# Changing a nanobody against an ArsR-family regulator

The target is an ArsR-family transcriptional regulator from Clostridiaceae: MLSVQNFLKLISDESRLRILMLLTETSLCVCELEGILNLSQPKVSKVLSKFRDLGLVTDHRKGKFIYYELHLTDPIQKSMIESLKGHIKDLPQLYSDYQRLALKDQFSTSCCNNIEKKGD

The starting nanobody, numbered sequentially along its chain, is: DVQLVESGGGLVQAGGSLRVSCAASGRTSSIGFTGWFRQAPGKEREFVAAILVSVDVAYYADSVKGRFTISRDSAKNTVYLQMNSLKPEDTAVYYCAAKNKNSDFVGLLRGEADYWGQGTQVTVSS

This is the structural model for those sequences.
């Protein structure tokens, strides 16, 4: 179980916070996160690996894709996230990230192509 | 189970405004995404606008961007569509739709909904 201090340190990084916040709404693959957030694949993969090592995410296969799902069980962590969501319109980067969820399907095709090229 | 009831449709002159409402009842806490679709006679149903319930982030079809505003009143479990600068092309039956919180809720933007209302007619006269 992550301490409050370690969780705050974790999400003090902008890329980690942005990835975590999107995963609160739906599971996403690496390419969807890359495209929605305009982050490099190595950056996204590194953040997801860290989240998995901390027990914050699990992965599962859905067809040809590997999807990451957030598992926050700590009520304090959940309350911090809900507070950010309650003020999302004052947080321009996070607001934009949620708007870009509408583009998810455009990036799903790229994720499939990347997995087939790299994972086979 | 969830029921969606639209209201507020009617006849309005081009350039005018109208607000339609979608009241949700039943197990509304399961709803993650609520939105509006429309269908004109002889045409396929098309996406208009949607709102992601957890953060109140809005999505719009290009054809209505800047003219329509979707909003939500959580206390009343009601979603509104404010339609300004209406054009005859906006004439349609407007349907409320909702999707449960789950792994593919973005499917609402593709027309994949768990719940549909019966629709309300909006007619824009020239």
């Amino acid at each position: 179980m992550l301490s409050v201090q370690n969780f705050l340190k974790l999400i003090s990084d902008e890329s980690r916070l942005r990835i975590l916040m999107l995963l609160t709404e739906t599971s996403l693959c690496v390419c969807e996160l890359e495209g929605i957030l305009n982050l490099s694949q190595p950056k996204v993969s590194k953040v997801l690996s860290k989240f998995r090592d901390l027990g914050l995410v699990t992965d599962h296969r859905k067809g040809k894709f590997i999807y990451y799902e957030l598992h926050l069980t700590d009520p304090i962590q959940k309350s911090m996230i809900e507070s950010l969501k309650g003020h999302i319109k004052d947080l321009p980067q996070l607001y934009s990230d949620y708007q870009r969820l509408a583009l998810k399907d455009q990036f799903s095709t790229s994720c499939c192509n990347n997995i087939e090229k790299k994972g086979d | 189970d969830v029921q969606l009831v639209e209201s507020g449709g009617g006849l309005v002159q081009a350039g005018g405004s109208l607000r339609v409402s979608c009241a949700a009842s039943g197990r509304t806490s399961s709803i993650g995404f609520t939105g509006w679709f429309r269908q004109a006679p002889g045409k396929e149903r098309e996406f208009v606008a949607a709102i992601l319930v957890s953060v109140d982030v809005a999505y719009y079809a290009d054809s209505v961007k800047g003219r329509f505003t979707i909003s939500r009143d959580s206390a009343k479990n009601t979603v509104y569509l404010q339609m300004n600068s209406l054009k005859p092309e906006d004439t349609a039956v407007y349907y409320c739709a909702a999707k449960n919180k789950n792994s593919d809720f973005v499917g609402l933007l593709r027309g994949e909904a768990d719940y549909w209302g019966q629709g309300t007619q909006v007619t824009v006269s020239s």

Every structure and binding outcome here is computed, and nothing has been measured.

1. Is D56→A, in the binder's CDR2, good or bad for predicted binding? Neither: the variant fares about as well as the template, the best design so far and here the starting nanobody. Neither aspartate nor alanine makes a steady contact with the target, so the acid appears dispensable in this pose. The template keeps D56.

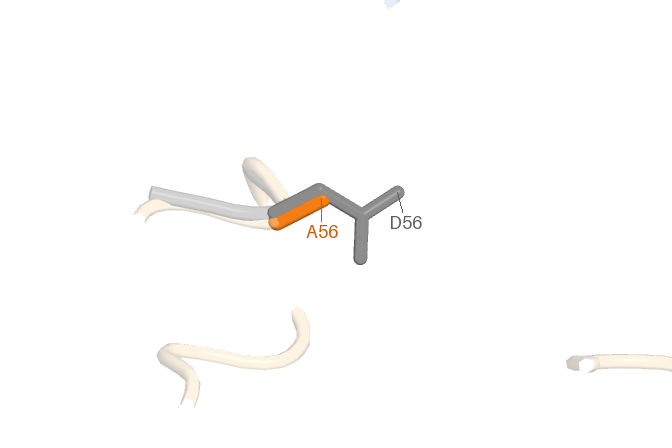
D56→A, with no target residue close enough to draw; close-ups show old side chains in gray, new ones in orange and target residues in blue. Each close-up shows one of several predicted models, with close polar atoms joined by dashes; the text follows the consensus of the predictions, so the two can differ.

2. Is V55→I/Y59→F/R110→D predicted to be beneficial, detrimental or neutral? Strongly detrimental, and the changes are dropped. In the template, V55 rests against target K85, I88 and Y98, Y59 hydrogen-bonds to the backbone of target Y98, and R110 in CDR3 forms a salt bridge with target D105. The variant cannot be placed reliably. Added bulk at 55, the missing hydroxyl at 59 and an acid facing another acid could each contribute.

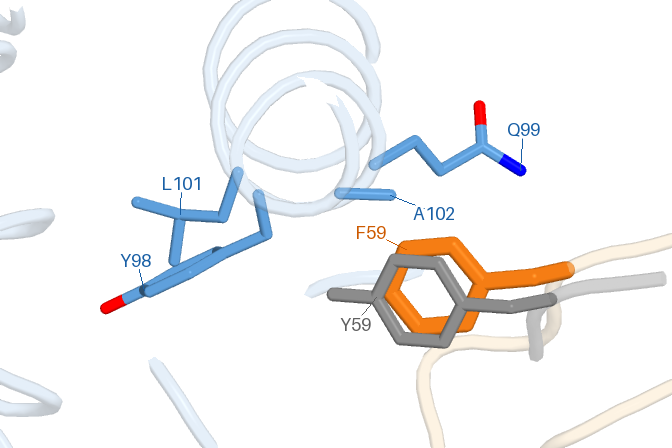
Y59→F beside target Y98, Q99, L101 and A102.

3. Does Y59→V/F105→S/R110→K leave the target bound more firmly than the template does? Yes, more firmly by prediction, and this becomes the template. V59 gives up tyrosine's hydrogen bond but lies against target Q99, A102 and L103. S105 loses the phenylalanine's contacts with target E25, T26 and L101, while K110 touches target D105 without the salt bridge. The pose shifts, bringing binder F33, F47 and L52 onto target A102, L103 and Y98, respectively. Smaller side chains may permit a better seating, though no single change can be credited.

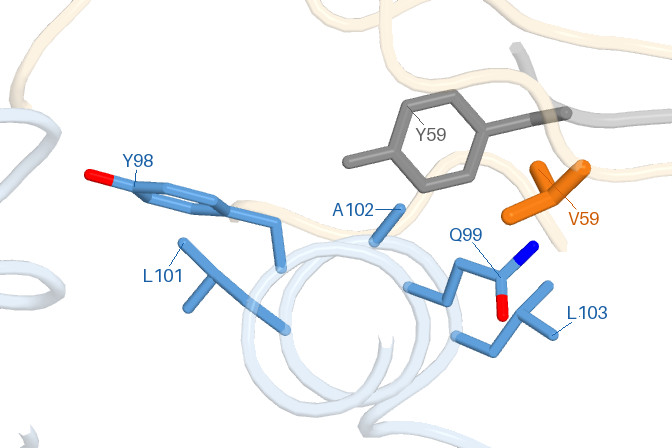
Y59→V beside target Y98, Q99, L101, A102 and L103.

4. Would A58→K/L108→V be a stronger or a weaker candidate for binding? Neither; it is predicted to be equivalent, and the template stands. Binder position 58 hydrogen-bonds to target Y95 and Q99 through its backbone, which lysine does just as alanine did. In CDR3, V108 turns a glancing contact with target A102 into packing and a backbone hydrogen bond. Binder L52 and V106 lose contacts, perhaps cancelling that gain.

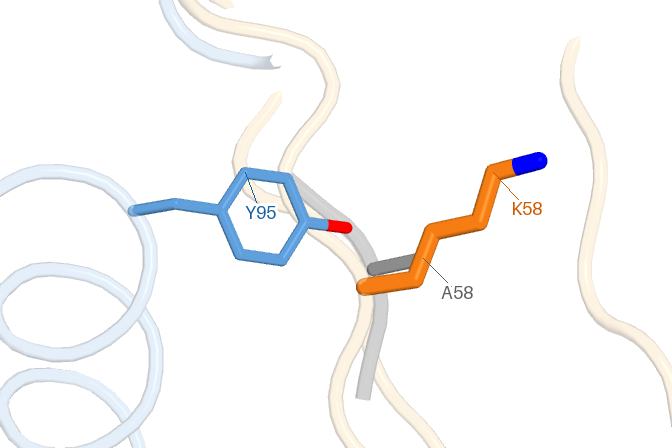
A58→K beside target Y95.

5. Is V57→Y/V59→L/K101→N good or bad for predicted binding? Very bad, with no dependable pose, so the template is kept. Binder V57 had been nestled among target I88, Y95, Y98 and Q99, V59 lay beside it along the target helix, and K101 in CDR3 only grazed target E25. A tyrosine may be too large for the space at 57, but the three changes cannot be separated here.

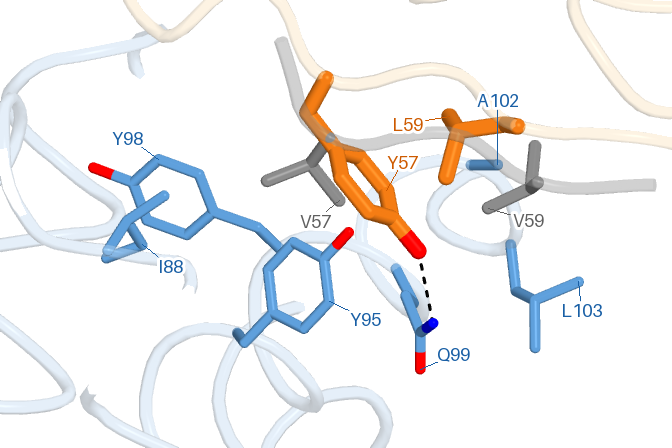
V57→Y/V59→L beside target I88, Y95, Y98, Q99, A102 and L103.

6. Which describes the expected effect of S54→E/V59→Q: beneficial, detrimental or neutral? Severely detrimental, and neither change is kept. The template's S54 hydrogen-bonds to target E25, so a glutamate there would set two negative charges side by side. Glutamine at 59 also brings a polar group toward target A102 and L103. Either could help explain why the model finds no convincing arrangement.

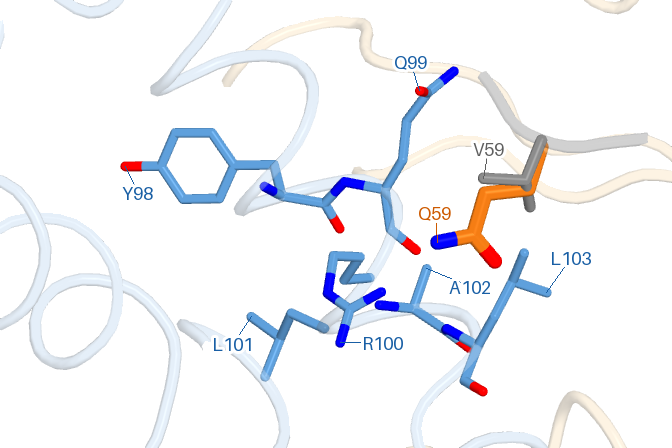
V59→Q, with the variant laid onto the earlier design's pose, beside target Y98, Q99, R100, L101, A102 and L103.

7. Is the target expected to be held more firmly after V57→H? No, far less firmly, and V57 stays. This single change is enough to leave the complex without a trustworthy pose. Valine fits against target I88, Y95, Y98 and Q99, a largely hydrophobic patch on the helices. Histidine is larger and more polar, so it probably fits poorly, which adds to the suspicion about tyrosine in variant 5.

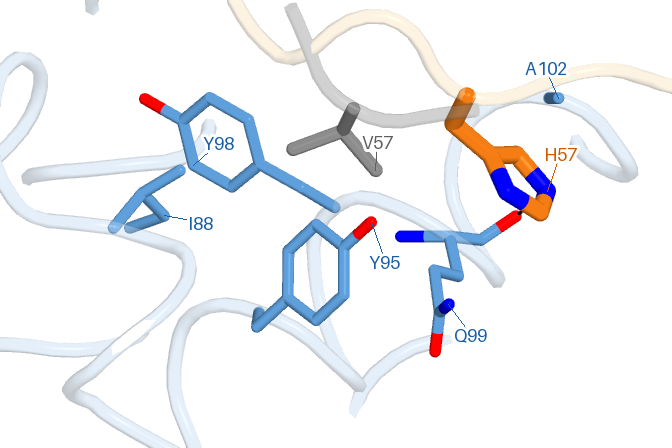
V57→H beside target I88, Y95, Y98, Q99 and A102.

8. Would V55→S make a stronger or a weaker candidate? Weaker, the prediction suggests, so the valine remains. V55 contacts target K85 and Y98, whereas serine reaches only Y98. The pose shifts, and although binder F33 and D104 gain contacts, the backbone hydrogen bond from binder A58 to target Q99 is among those lost. Valine's nonpolar surface seems to help hold CDR2 in place.

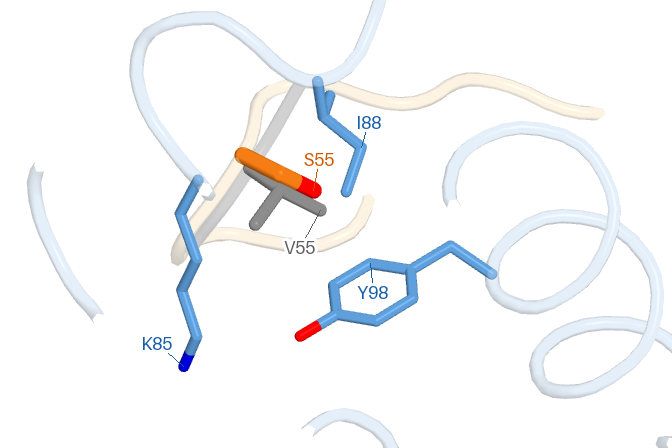
V55→S beside target K85, I88 and Y98.

9. Is S54→D/N102→S/S105→E good or bad for modelled binding? Very bad; the variant has no reliable placement and is set aside. In the template, S54 hydrogen-bonds to target E25, N102 hydrogen-bonds to the backbone of target S27 in the adjoining loop, and S105 has no steady partner. An acid near target E25 is again a plausible cause, though the two CDR3 changes may share the blame.

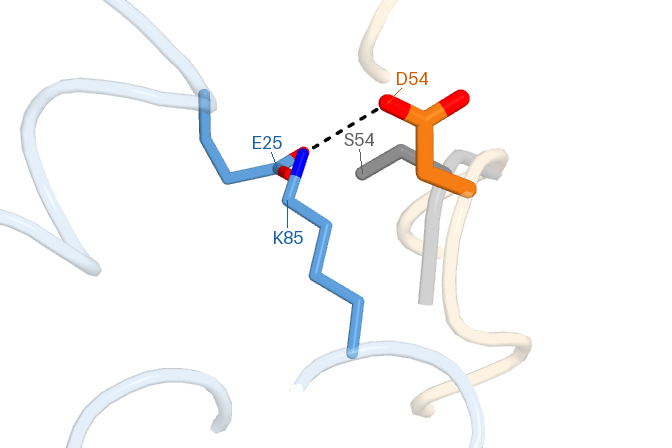
S54→D beside target E25 and K85.

10. Does A58→S come out beneficial, detrimental or neutral in the prediction? Neutral, and alanine is retained. Serine keeps the backbone hydrogen bond to target Q99 but not the one to Y95. Elsewhere, binder F33 reaches target L101 and binder D56 forms a salt bridge with target K89. Together with variant 4, this suggests that the backbone at 58 matters more than the side chain.

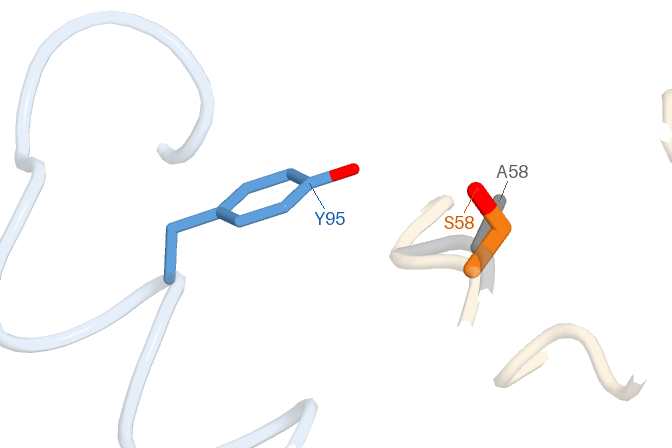
A58→S beside target Y95.

11. Does S54→D/K101→Y/K110→D give a firmer predicted hold on the target? No, a much looser one, and the template is unchanged. No credible pose emerges. The changes put acids where binder S54 met target E25 and binder K110 met target D105, and add a large ring where binder K101 brushed target E25. Charge repulsion would fit the earlier results at 54 and 110, although neither acid is tested alone.

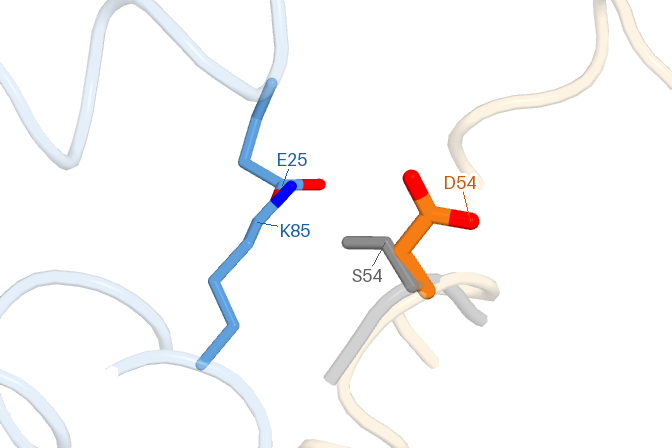
S54→D near target E25 and K85.

12. Would L52→I, in CDR2, be a stronger or a weaker candidate? Neither, as modelled, so leucine stays. Leucine touches target E25 and Y98, while isoleucine touches Y98 and A102. The pose shifts and contacts are traded: target I88, for example, now meets binder V55 instead of V57. Both hydrophobic shapes appear able to cover target Y98.

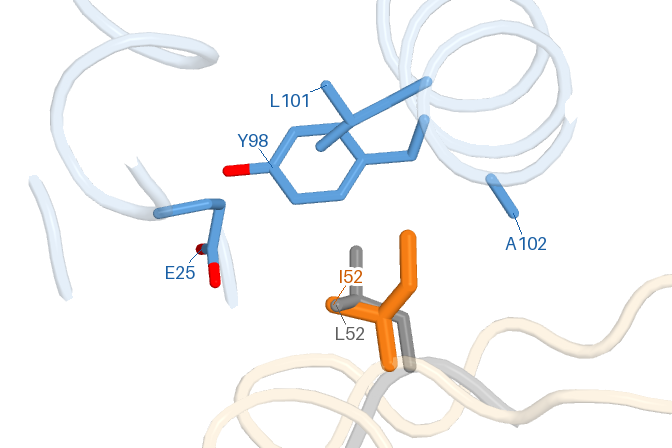
L52→I beside target E25, Y98, L101 and A102.

13. Is F33→I, in CDR1, good or bad for expected binding? Neither, and the template keeps F33. Both side chains lean on target A102, so this small nonpolar contact does not seem to need an aromatic ring. Binder S103 and D104 pick up contacts with target T26 and Y67, and binder L52 loses target E25, with no clear net effect.

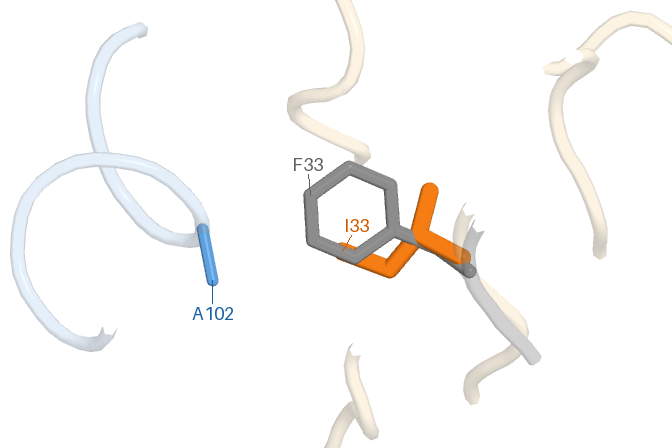
F33→I beside target A102.

14. Is the predicted effect of V59→L beneficial, detrimental or neutral? Beneficial, and the variant becomes the template. Valine touched target Q99, A102 and L103, yet leucine touches only A102. As the pose shifts, binder F33 gains target L101, while binder F47 and V106 lose contacts. These contacts do not readily explain the improvement. The result does suggest that leucine by itself was not the trouble in variant 5.

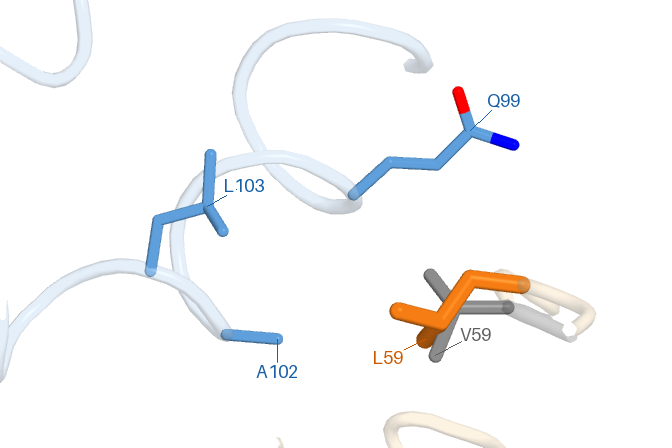
V59→L beside target Q99, A102 and L103.

15. Is the target predicted to be bound more firmly with V53→F/L59→W? Yes, more firmly, and both changes enter the template. Binder position 53 has no steady target contact before or after. W59 keeps target A102, adds packing against Q99 and hydrogen-bonds to that residue's backbone. The pose shifts again: some contacts go, but binder S54 bonds to target K85 and binder V55 reaches target E25 and I88. Tryptophan's broad ring and NH donor are an appealing explanation, though F53 could be helping indirectly.

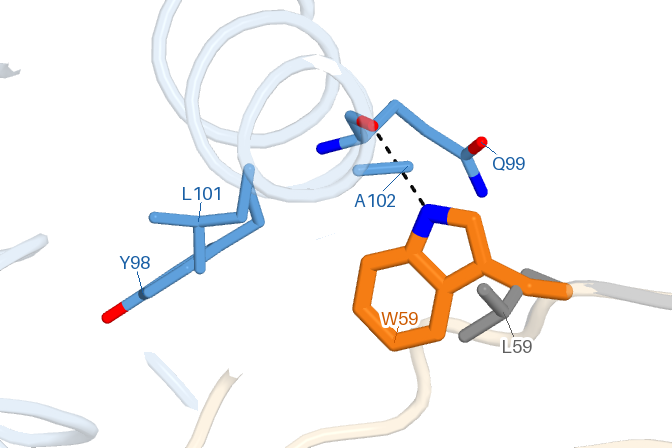
L59→W, with the old binder laid onto the new pose, beside target Y98, Q99, L101 and A102.

16. Would G32→A/D56→S be a stronger or a weaker candidate? Much weaker by prediction, so both are discarded. Binder position 32 in CDR1 only skims target E25 either way. D56, however, now has a salt bridge with target K89, and serine merely brushes that area. The salt bridge between binder D104 and target K104 also disappears. D56 may matter more in this pose than in variant 1, but replacing glycine could also strain CDR1.

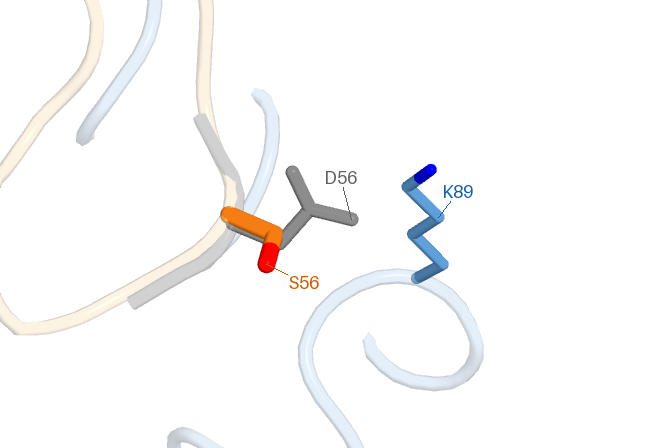
D56→S beside target K89.

17. Is V55→T/N102→G good or bad for computed binding? Bad, and the template stands. Threonine adds a hydrogen bond to the backbone of target K85 but loses valine's contacts with target E25 and I88. Binder N102 scarcely met target E69, whereas G102 makes a backbone hydrogen bond to target T26. Binder D56 loses its salt bridge to target K89, and binder K110 loses its packing on target D105. As in variant 8, polarity at 55 looks unfavorable, though the glycine may contribute.

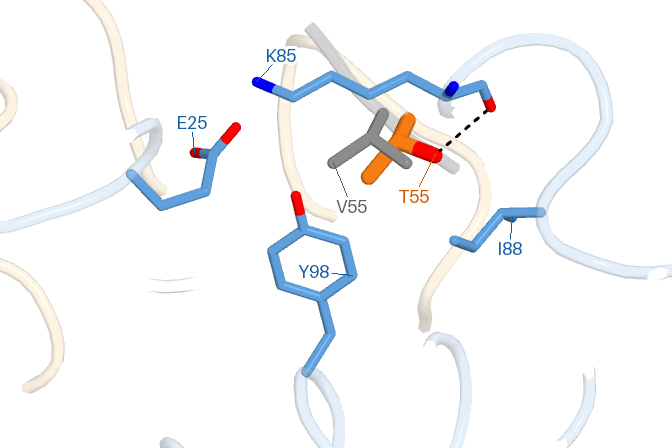
V55→T beside target E25, K85, I88 and Y98.

The best design is variant 15, which differs from the start by V53→F/Y59→W/F105→S/R110→K. It is predicted to bind far better than the starting nanobody, with a confidently modelled interface.

Its sequence is: DVQLVESGGGLVQAGGSLRVSCAASGRTSSIGFTGWFRQAPGKEREFVAAILFSVDVAWYADSVKGRFTISRDSAKNTVYLQMNSLKPEDTAVYYCAAKNKNSDSVGLLKGEADYWGQGTQVTVSS

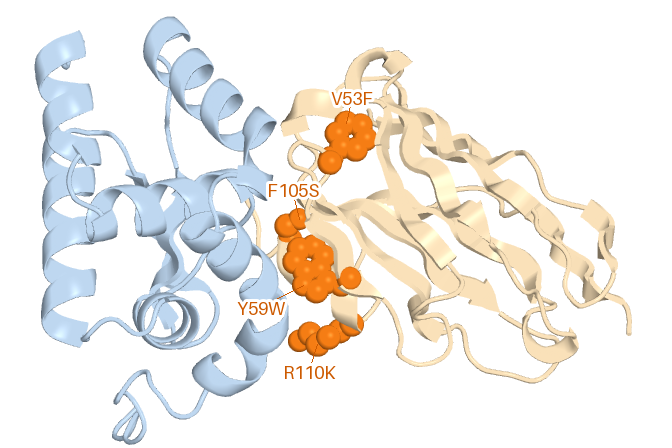
The final complex, with the target in pale blue, the binder in pale orange and side chains that differ from the start as orange spheres.

The predictions favor a binder whose CDR2 sets compact hydrophobic side chains against the target's helices. Binder V55 and V57 cover target I88 and Y98, and have the clearest support from single changes. At binder position 59, leucine is preferred to valine, and the best design uses tryptophan against target Q99 and A102. Binder positions 33 and 52 accept isoleucine as an alternative hydrophobe, and 58 tolerates varied side chains because it binds through its backbone.

Around this core, the favored model places a small hydrogen-bonding serine at binder 54, next to target E25 and K85. It pairs binder D56 with target K89, binder D104 with target K104, and binder K110 with target D105, while the CDR3 backbone from 103 to 106 hydrogen-bonds to the target's T26–S27 loop.

The predictions disfavor rings at binder 57 and polar replacements at 55. They also argue against acids at 54 and 110, and against giving up D56 once it pairs with target K89, although those three warnings rest only on variants with several changes.